# Redesigning a nanobody against Nwi_0075

The target is Nwi_0075, a small protein of the UPF0434 family. The site in question combines short helices with loops, and the binder is a 121-residue nanobody, a single antibody domain with three variable loops called CDRs.

Target sequence: MTPPHSDRPEDTADPKLLEILVCPVTKGPLELDGARRELISRSAKLAYPIRDGIPIMLPEEARKIE

Starting nanobody: EVQLVESGGGLVQPGRSLTLSCAASGFTVSDFLMTWYRQAPGKQRELVAFIYDGRTDYADSVKGRFTISRDNAKNSIYLQMNSLRPEDTALYYCAAIPIAYDKSLKEGVYWGQGTQVTVSS

Structure prediction before any mutation:
């Protein structure tokens, strides 16, 4: 259980993680969308959420994109 | 069942060293992006170090002082912390981030409970 005040608004991942993270479905590259707090997999057409600075790399949690 | 168990924290004086350990079960550490995060009271959680497939990197504030390593035989990762400073005081978390999709995964990240490191004179 996380204390309420720890739900943080940054919702971005450390840039160093972005250098090595890949799409778990296609293994393709990811692009950071800082405004939406998402990691975009163009090859899978999925946007993975970043919550509390942590990438949530589950396709079931991802937003479908065109 | 996935578990991550951190150990090795404690109270130490500035300039001293500690080694943190994270033992994993329910998955193979070499298949995941293994990370150390820390959170000091009243601050946001920050990435400290990560290791995957022989690649490592560190937060700028700890480069040259901290070293992450992996022991596949023990299914564990470690954080060697040298030249500790009061600003390193925090709860240190081990985390595993999936790199490849597996339908049996139930979480987008797995966390340990954390181990406290306090650096004070």
């Amino acid at each position: 259980m996380t204390p309420p005040h720890s739900d943080r608004p940054e919702d971005t991942a450390d840039p160093k993680l972005l250098e090595i993270l890949v799409c778990p479905v296609t293994k393709g590259p990811l692009e950071l969308d800082g405004a939406r707090r998402e990691l975009i997999s163009r090859s899978a057409k999925l946007a993975y959420p970043i919550r509390d600075g942590i990438p949530i790399m589950l396709p079931e949690e991802a937003r479908k994109i065109e | 069942e996935v578990q991550l168990v951190e150990s090795g924290g404690g109270l130490v004086q500035p300039g001293r060293s500690l080694t943190l350990s994270c033992a994993a079960s329910g998955f193979t550490v070499s298949d995941f992006l293994m990370t150390w995060y820390r959170q000091a009271p009243g601050k946001q959680r920050e990435l400290v170090a990560f290791i995957y497939d022989g690649r490592t990197d560190y937060a700028d504030s700890v480069k040259g002082r901290f070293t992450i390593s992996r022991d596949n035989a023990k299914n564990s990762i470690y954080l060697q912390m040298n030249s500790l400073r009061p600003e390193d005081t925090a709860l240190y978390y081990c985390a595993a981030i999936p790199i490849a999709y597996d339908k049996s995964l139930k979480e987008g990240v797995y966390w340990g409970q954390g181990t406290q490191v306090t650096v004070s004179s």

Much of the site is hydrophobic, including target residues L17, I20, L21, P24, V25 and the stretch from I54 to P59. Its charges come from D14, K16, K27, D52 and E60. Numbering is sequential along each chain, with no antibody scheme applied.

All structures and outcomes here are inferred from computational predictions, not measured. Each candidate is made from the best design so far, the incumbent, and compared with it. The starting nanobody has no reliably predicted position on the target, so its contacts are unknown.

## Y to F at position 58

This substitution removes the hydroxyl from Y58 in CDR2. The candidate ranks about level with the start and is not kept. F58 only grazes target K16, which says little about what the position prefers.

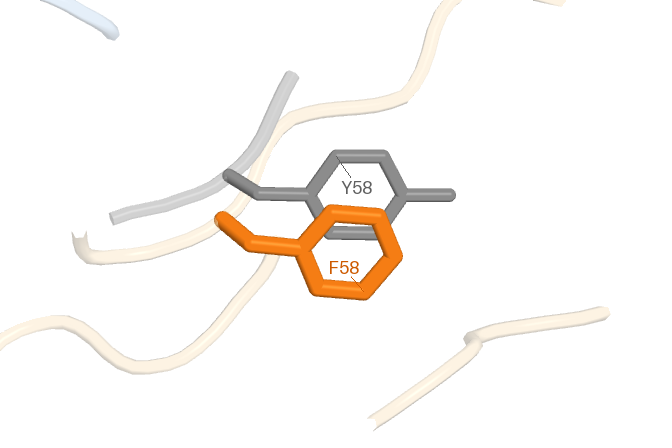
Y to F at position 58, with the old side chain gray and the new one orange; target residues, blue in close-ups, are too distant to appear here. Throughout, dashed lines are the polar contacts of just the one model drawn; the description keeps to bonds found in a majority of the models.

## I to W at position 99 and A to I at position 100

Two neighboring CDR3 residues become larger hydrophobic ones. The predicted effect is neutral, and the start remains the incumbent. The added bulk leaves the nanobody's placement as uncertain as before.

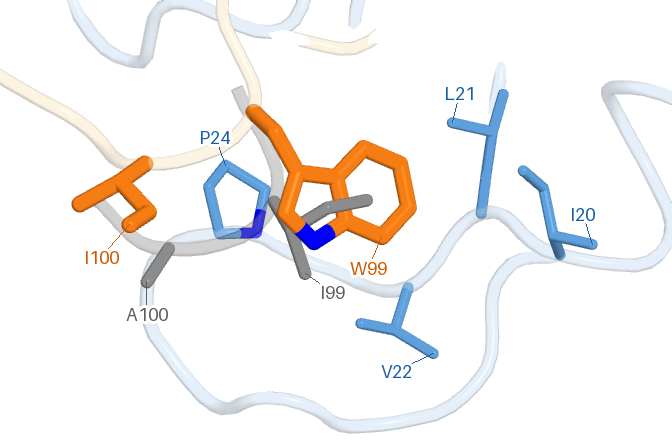
I to W at position 99 and A to I at position 100, with target I20, L21, V22 and P24.

## F to Q at position 50 and G to V at position 108

A polar amide replaces an aromatic ring in CDR2, while a flexible CDR3 glycine gains a branched side chain. The pair underperforms in silico and is dropped. With still no dependable pose, contacts cannot explain why.

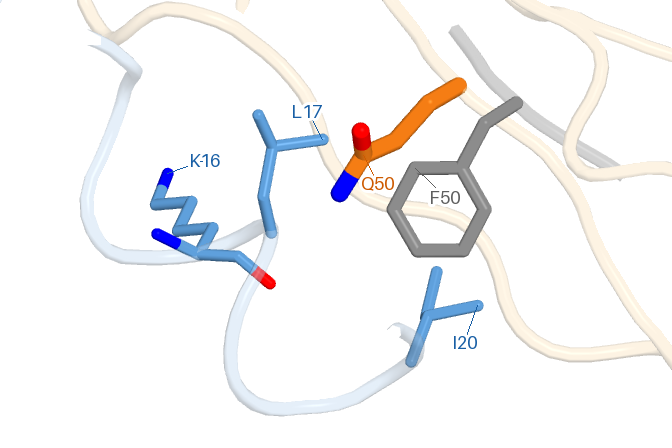
F to Q at position 50, with target K16, L17 and I20.

## R to Y at position 55

In CDR2, positively charged R55 becomes a neutral aromatic residue. The substitution is predicted to be tolerated, but it brings neither a gain nor a settled pose, so the start stays.

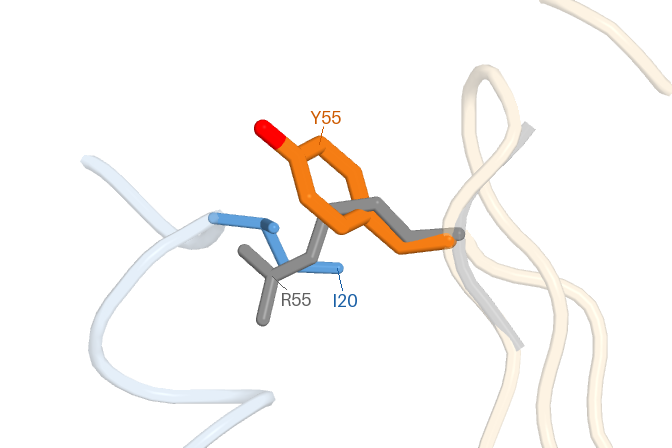
R to Y at position 55 near target I20, with the old binder overlaid on the new pose.

## P to T at position 98

P98 sits in CDR3, where its ring restricts the backbone and leaves no amide hydrogen. Threonine lifts both constraints and adds a small, branched side chain.

The substitution is predicted to improve binding greatly, and this candidate becomes the incumbent. The nanobody now has a defined placement, with T98 resting against target L58. A plausible reading is that proline holds CDR3 in a shape poorly matched to the site, whereas threonine lets the loop settle onto the hydrophobic surface.

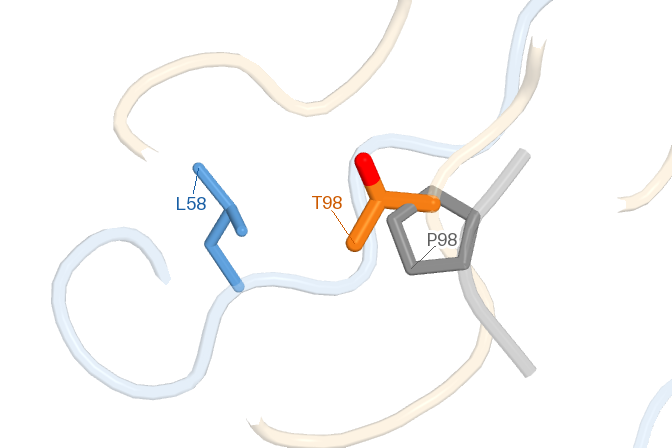
P to T at position 98, with target L58.

## T to I at position 56 and I to V at position 99

T56 in CDR2 has no consistent contact with the target, while I99 in CDR3 lies against target M57. The candidate ranks higher, and both substitutions are carried forward.

I56 finds no steady partner either, and V99 keeps the M57 contact with one carbon fewer. Binder Q44 leaves target E10. The smaller residue at 99 may fit more comfortably, but the two substitutions' contributions cannot be separated.

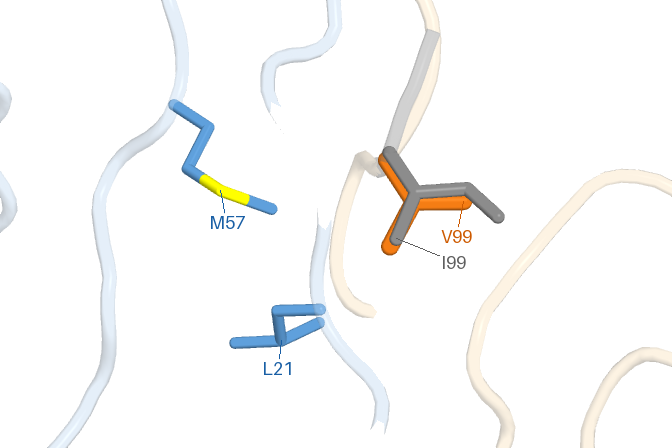
I to V at position 99, with target L21 and M57.

## D to E at position 53

D53 in CDR2, which makes no persistent target contact, grows by one carbon and keeps its charge. The ranking is essentially unchanged, as is the incumbent. E53 also fails to engage the target, probably explaining why its length matters so little.

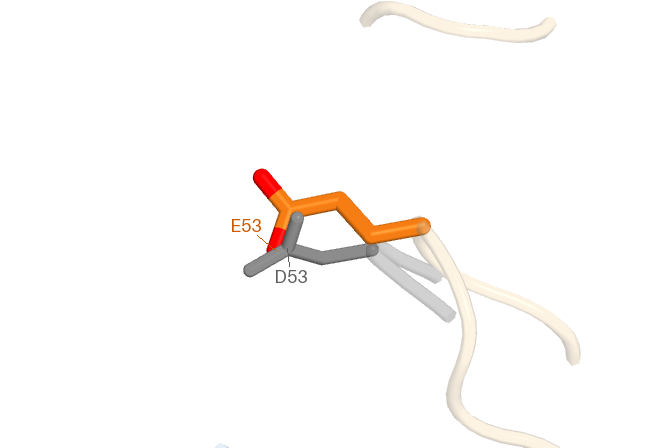
D to E at position 53, with no target residue near enough to draw.

## I to Y at position 97 and Y to D at position 101

In CDR3, I97 sits against target I54. Y101 contacts target P59 and forms a backbone-to-backbone hydrogen bond with target P24. Replacing both is predicted to impair binding, and the candidate is set aside.

The pose shifts. Y97 meets target L21, P55 and M57 and hydrogen-bonds to the P55 backbone, while D101 merely brushes target K27. The P24 hydrogen bond disappears, as does a salt bridge from binder D60 to target K16. The new contacts apparently fail to repay those lost.

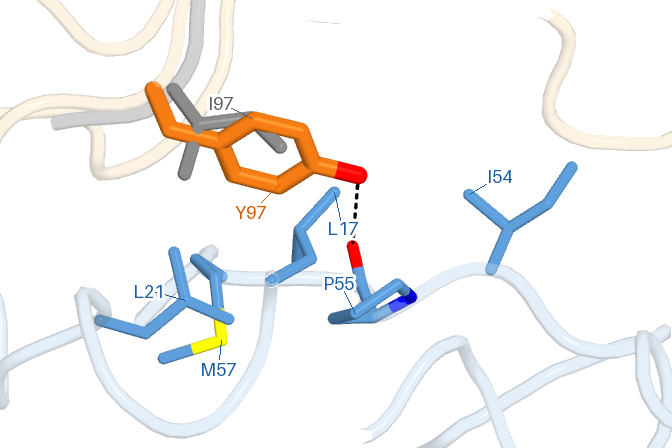
I to Y at position 97, with target L21, I54, P55 and M57 and the old binder overlaid on the new pose.

## V to I at position 99 and L to V at position 105

Both positions are in CDR3, where V99 rests on target M57 and L105 just reaches target L58. The candidate ranks lower and is not kept.

I99 makes only glancing contact with target L21, P24 and M57, and V105 remains peripheral. Binder Y101 gains contact with target P24, but binder Y52 loses target I20. The result fits a preference for valine at 99, though position 105 may contribute.

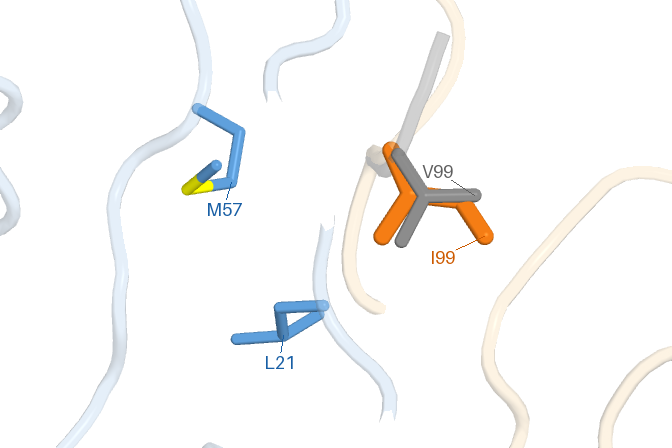
V to I at position 99, with target L21 and M57.

## F to I at position 50 and Y to N at position 101

F50 in CDR2 covers K16, L17 and I20 on a target helix, while Y101 in CDR3 engages target P24 and P59. Together the substitutions are predicted to be tolerated, without displacing the incumbent.

I50 covers the same helical residues, suggesting that an aliphatic side chain can stand in for the ring. N101 lies against P24 without the backbone hydrogen bond, and binder V99 loses target M57. New contacts may compensate: binder L33 meets target L21, and binder L47 and I97 meet target L17.

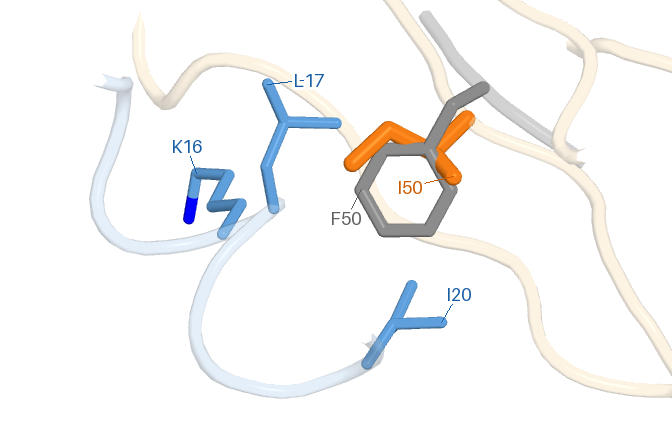
F to I at position 50, with target K16, L17 and I20.

## A to D at position 100

A100 in CDR3 only skims target P24, and aspartate gives the position a negative charge. The predicted effect is positive, making this the new incumbent.

D100 forms a salt bridge with target K27. Next door, binder Y101 gains packing against target P24 and L58 and a hydrogen bond to target E60, although binder Y52 leaves target I20. Pairing opposite charges probably helps directly and may also seat the neighboring tyrosine better.

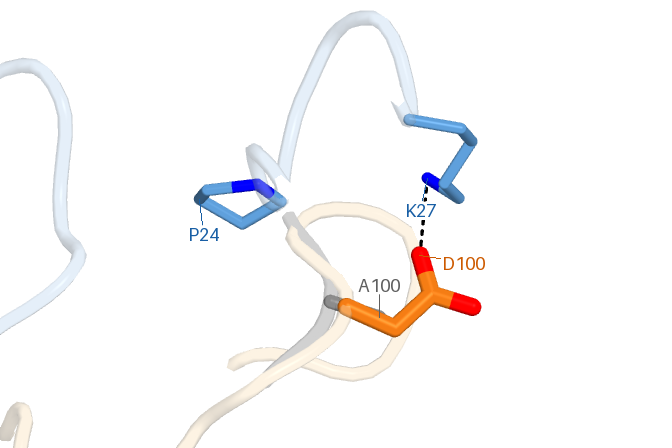
A to D at position 100, with target P24 and K27.

## Y to S at position 58 and T to P at position 98

Y58 in CDR2 lightly touches target K16, and T98 in CDR3 sits against target L58. This candidate ranks far lower and is discarded.

S58 remains at the margin of K16, but P98 only grazes target M57 and L58. Binder V99 loses M57, Y101 loses L58, and L33 loses target I20. Proline distorting CDR3 is a likely cause, though this pair alone cannot establish it.

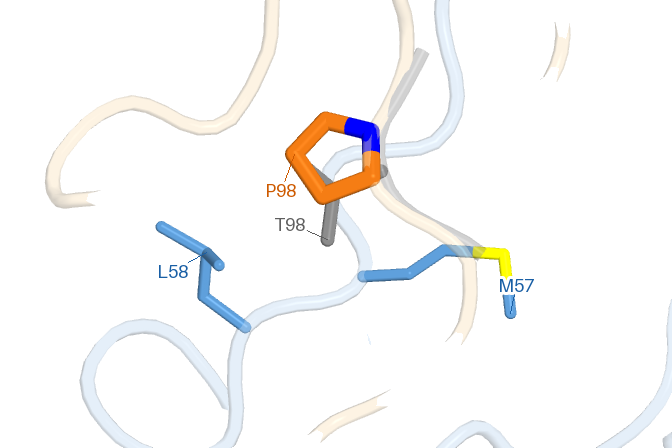
T to P at position 98, with target M57 and L58.

## V to L at position 99 and Y to D at position 101

V99 contacts target M57. Its CDR3 neighbor Y101 now spreads across target P24, V25, L58, P59 and E60. The substitutions are predicted to be strongly damaging, so the incumbent stays.

L99 leans on target L21 instead of M57. D101 preserves the backbone hydrogen bond to P24 but gives up L58 and E60. Aspartate is shorter than tyrosine and may be repelled by E60, so either substitution could account for the decline.

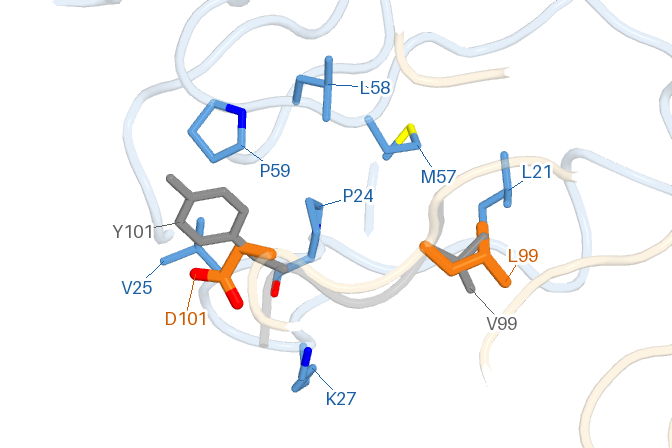
V to L at position 99 and Y to D at position 101, with target L21, P24, V25, M57, L58 and P59.

## S to I at position 104

S104 in CDR3 is in faint contact with target L58, and isoleucine makes it larger and hydrophobic. The predicted effect is negative, and the substitution is dropped.

I104 does settle against L58, but binder Y101 loses both that leucine and its hydrogen bond to target E60. The isoleucine seems to compete for a surface the tyrosine already uses well.

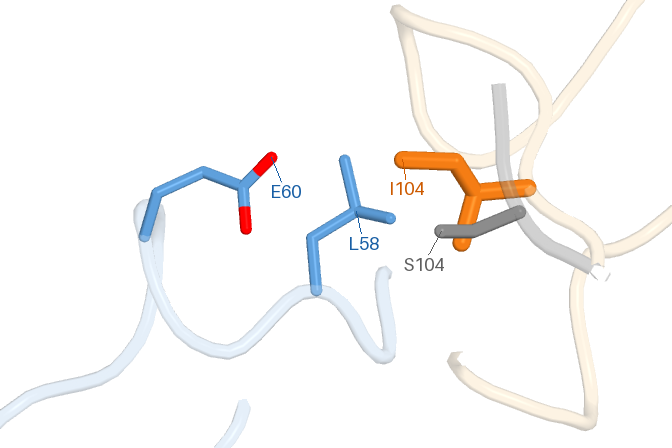
S to I at position 104, with target L58 and E60.

## R to L at position 55 and E to Y at position 107

Two charged residues become neutral: R55 in CDR2, which lies along target I20, and E107 in CDR3, which brushes target L58. The candidate underperforms severely in silico and is not retained.

L55 and Y107 make much the same contacts as their predecessors, while binder Y101 loses target V25. These small differences do not explain so large a drop.

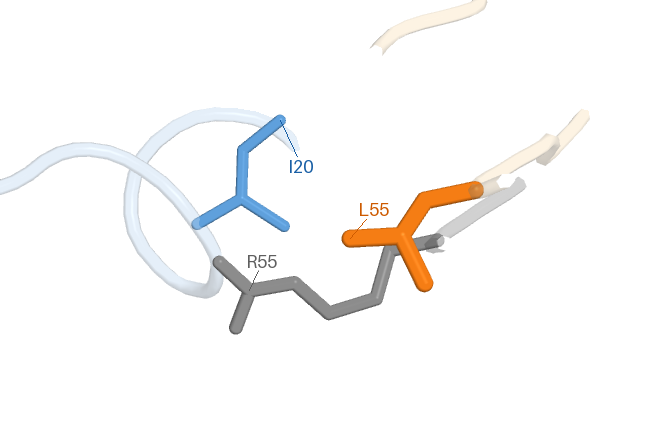
R to L at position 55, with target I20.

## D to W at position 57

D57 in CDR2 sits against target K16, and tryptophan trades its charge for a large ring system. The substitution is predicted to impair binding, leaving the incumbent in place.

W57 still contacts K16, and binder L47 and Y52 gain target L17 and I20, respectively. However, K16 loses its salt bridge with binder D60. It also moves clear of binder K63, a like charge, but that relief appears insufficient. The target lysine probably favors acidic neighbors.

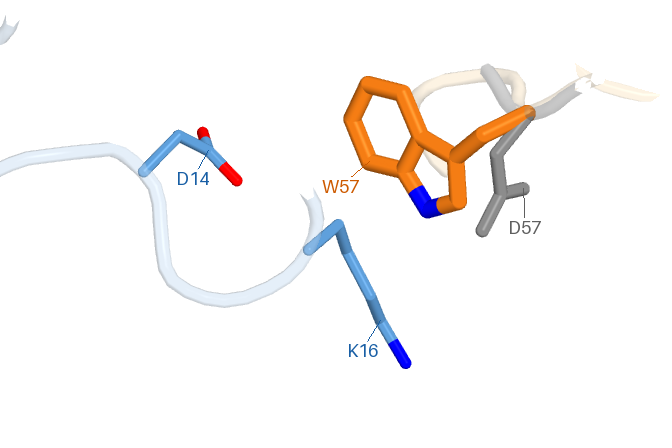
D to W at position 57, with target D14 and K16.

## V to M at position 99

V99, the CDR3 partner of target M57, becomes a longer, more flexible residue. The candidate ranks far lower and is rejected.

Like leucine before it, M99 meets target L21 and gives up M57. Contacts gained by binder Q44 and L47 do not rescue it. Because this substitution comes alone, it is the clearest sign that side-chain shape matters at 99, beyond simply being hydrophobic.

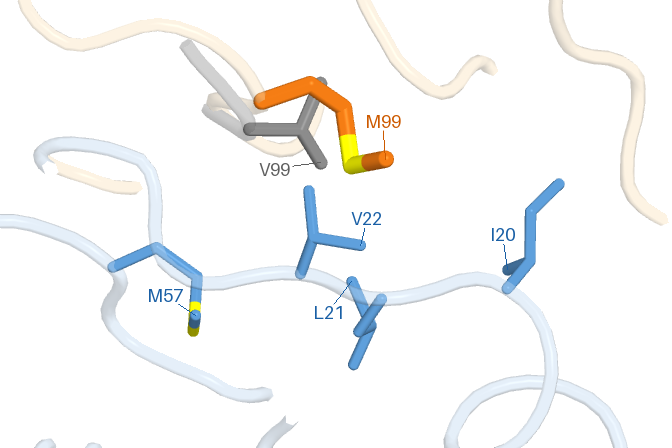
V to M at position 99, with target I20, L21, V22 and M57.

## G to I at position 108 and V to W at position 109

Near the end of CDR3, G108 skims target P55, I56 and L58, while V109 rests on target I54 and I56. Enlarging both has a strongly negative predicted effect, and neither is kept.

I108 reaches target M57 and L58, and W109 contacts I54 and P55, hydrogen-bonding to the latter's backbone. But the pose shifts, separating binder I97 from target I54 and binder V99 from M57, and breaking the backbone bond between binder Y101 and target P24. The extra bulk likely pushes the loop out of its seat.

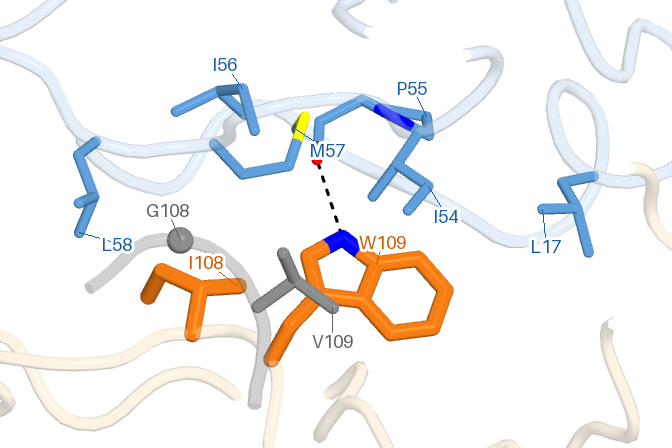
G to I at position 108 and V to W at position 109, with target L17 and I54 through L58.

## T to P at position 98

T98, which rests against target L58, returns to the starting proline with the rest of CDR3 unchanged. This is predicted to impair binding greatly, so threonine stays.

P98 hardly reaches target M57. Once again, binder V99, Y101 and L33 lose target M57, L58 and I20, respectively. Proline alone thus reproduces the losses seen alongside serine at 58, supporting the idea that this position shapes the whole loop.

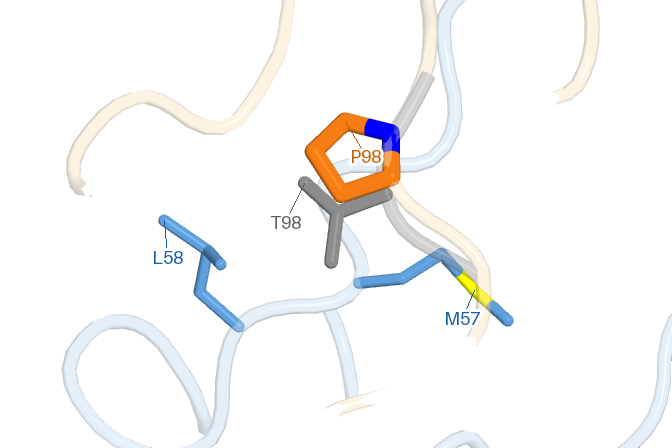
T to P at position 98, with target M57 and L58.

## The resulting design

The best design carries four substitutions: T to I at position 56, P to T at position 98, I to V at position 99 and A to D at position 100. It far outperforms the start in silico, and its interface is confidently predicted.

Final nanobody: EVQLVESGGGLVQPGRSLTLSCAASGFTVSDFLMTWYRQAPGKQRELVAFIYDGRIDYADSVKGRFTISRDNAKNSIYLQMNSLRPEDTALYYCAAITVDYDKSLKEGVYWGQGTQVTVSS

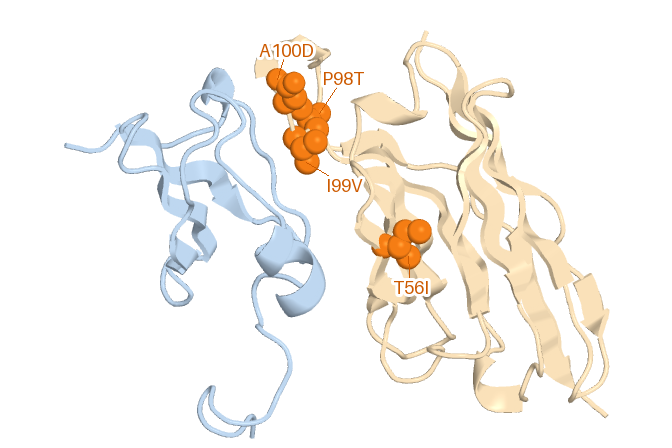
The whole final complex, with the target pale blue, the binder pale orange and side chains that differ from the start as orange spheres.

## What this target wants from a binder

The predictions favor a CDR3 that lies closely along the target's hydrophobic stretch from I54 to P59. The best-supported choices are threonine over proline at binder position 98, against target L58; compact valine at 99, against target M57; and aspartate at 100, paired with target K27. Binder Y101 spans target P24, V25 and L58 through E60, although asparagine is tolerated there in one earlier paired substitution.

Around this core, binder Y37, I97, V109 and W111 gather on target I54, and binder L33 and F50 cover target L17 and I20. Position 50 appears to suit a hydrophobic side chain, aromatic or not. Near target K16, the predictions favor keeping the binder's acidic D57 and D60. Binder I56 has no demonstrated role of its own.

They disfavor proline at 98, longer side chains at 99, isoleucine at 104 and tryptophan at 57. Less certainly, because the evidence comes from pairs, they also disfavor aspartate at 101, added bulk at 97, 108 and 109, and replacing R55 and E107 together. Larger side chains often gain contacts here while displacing others, so the predictions favor additions that leave the core CDR3 contacts and the salt bridges intact.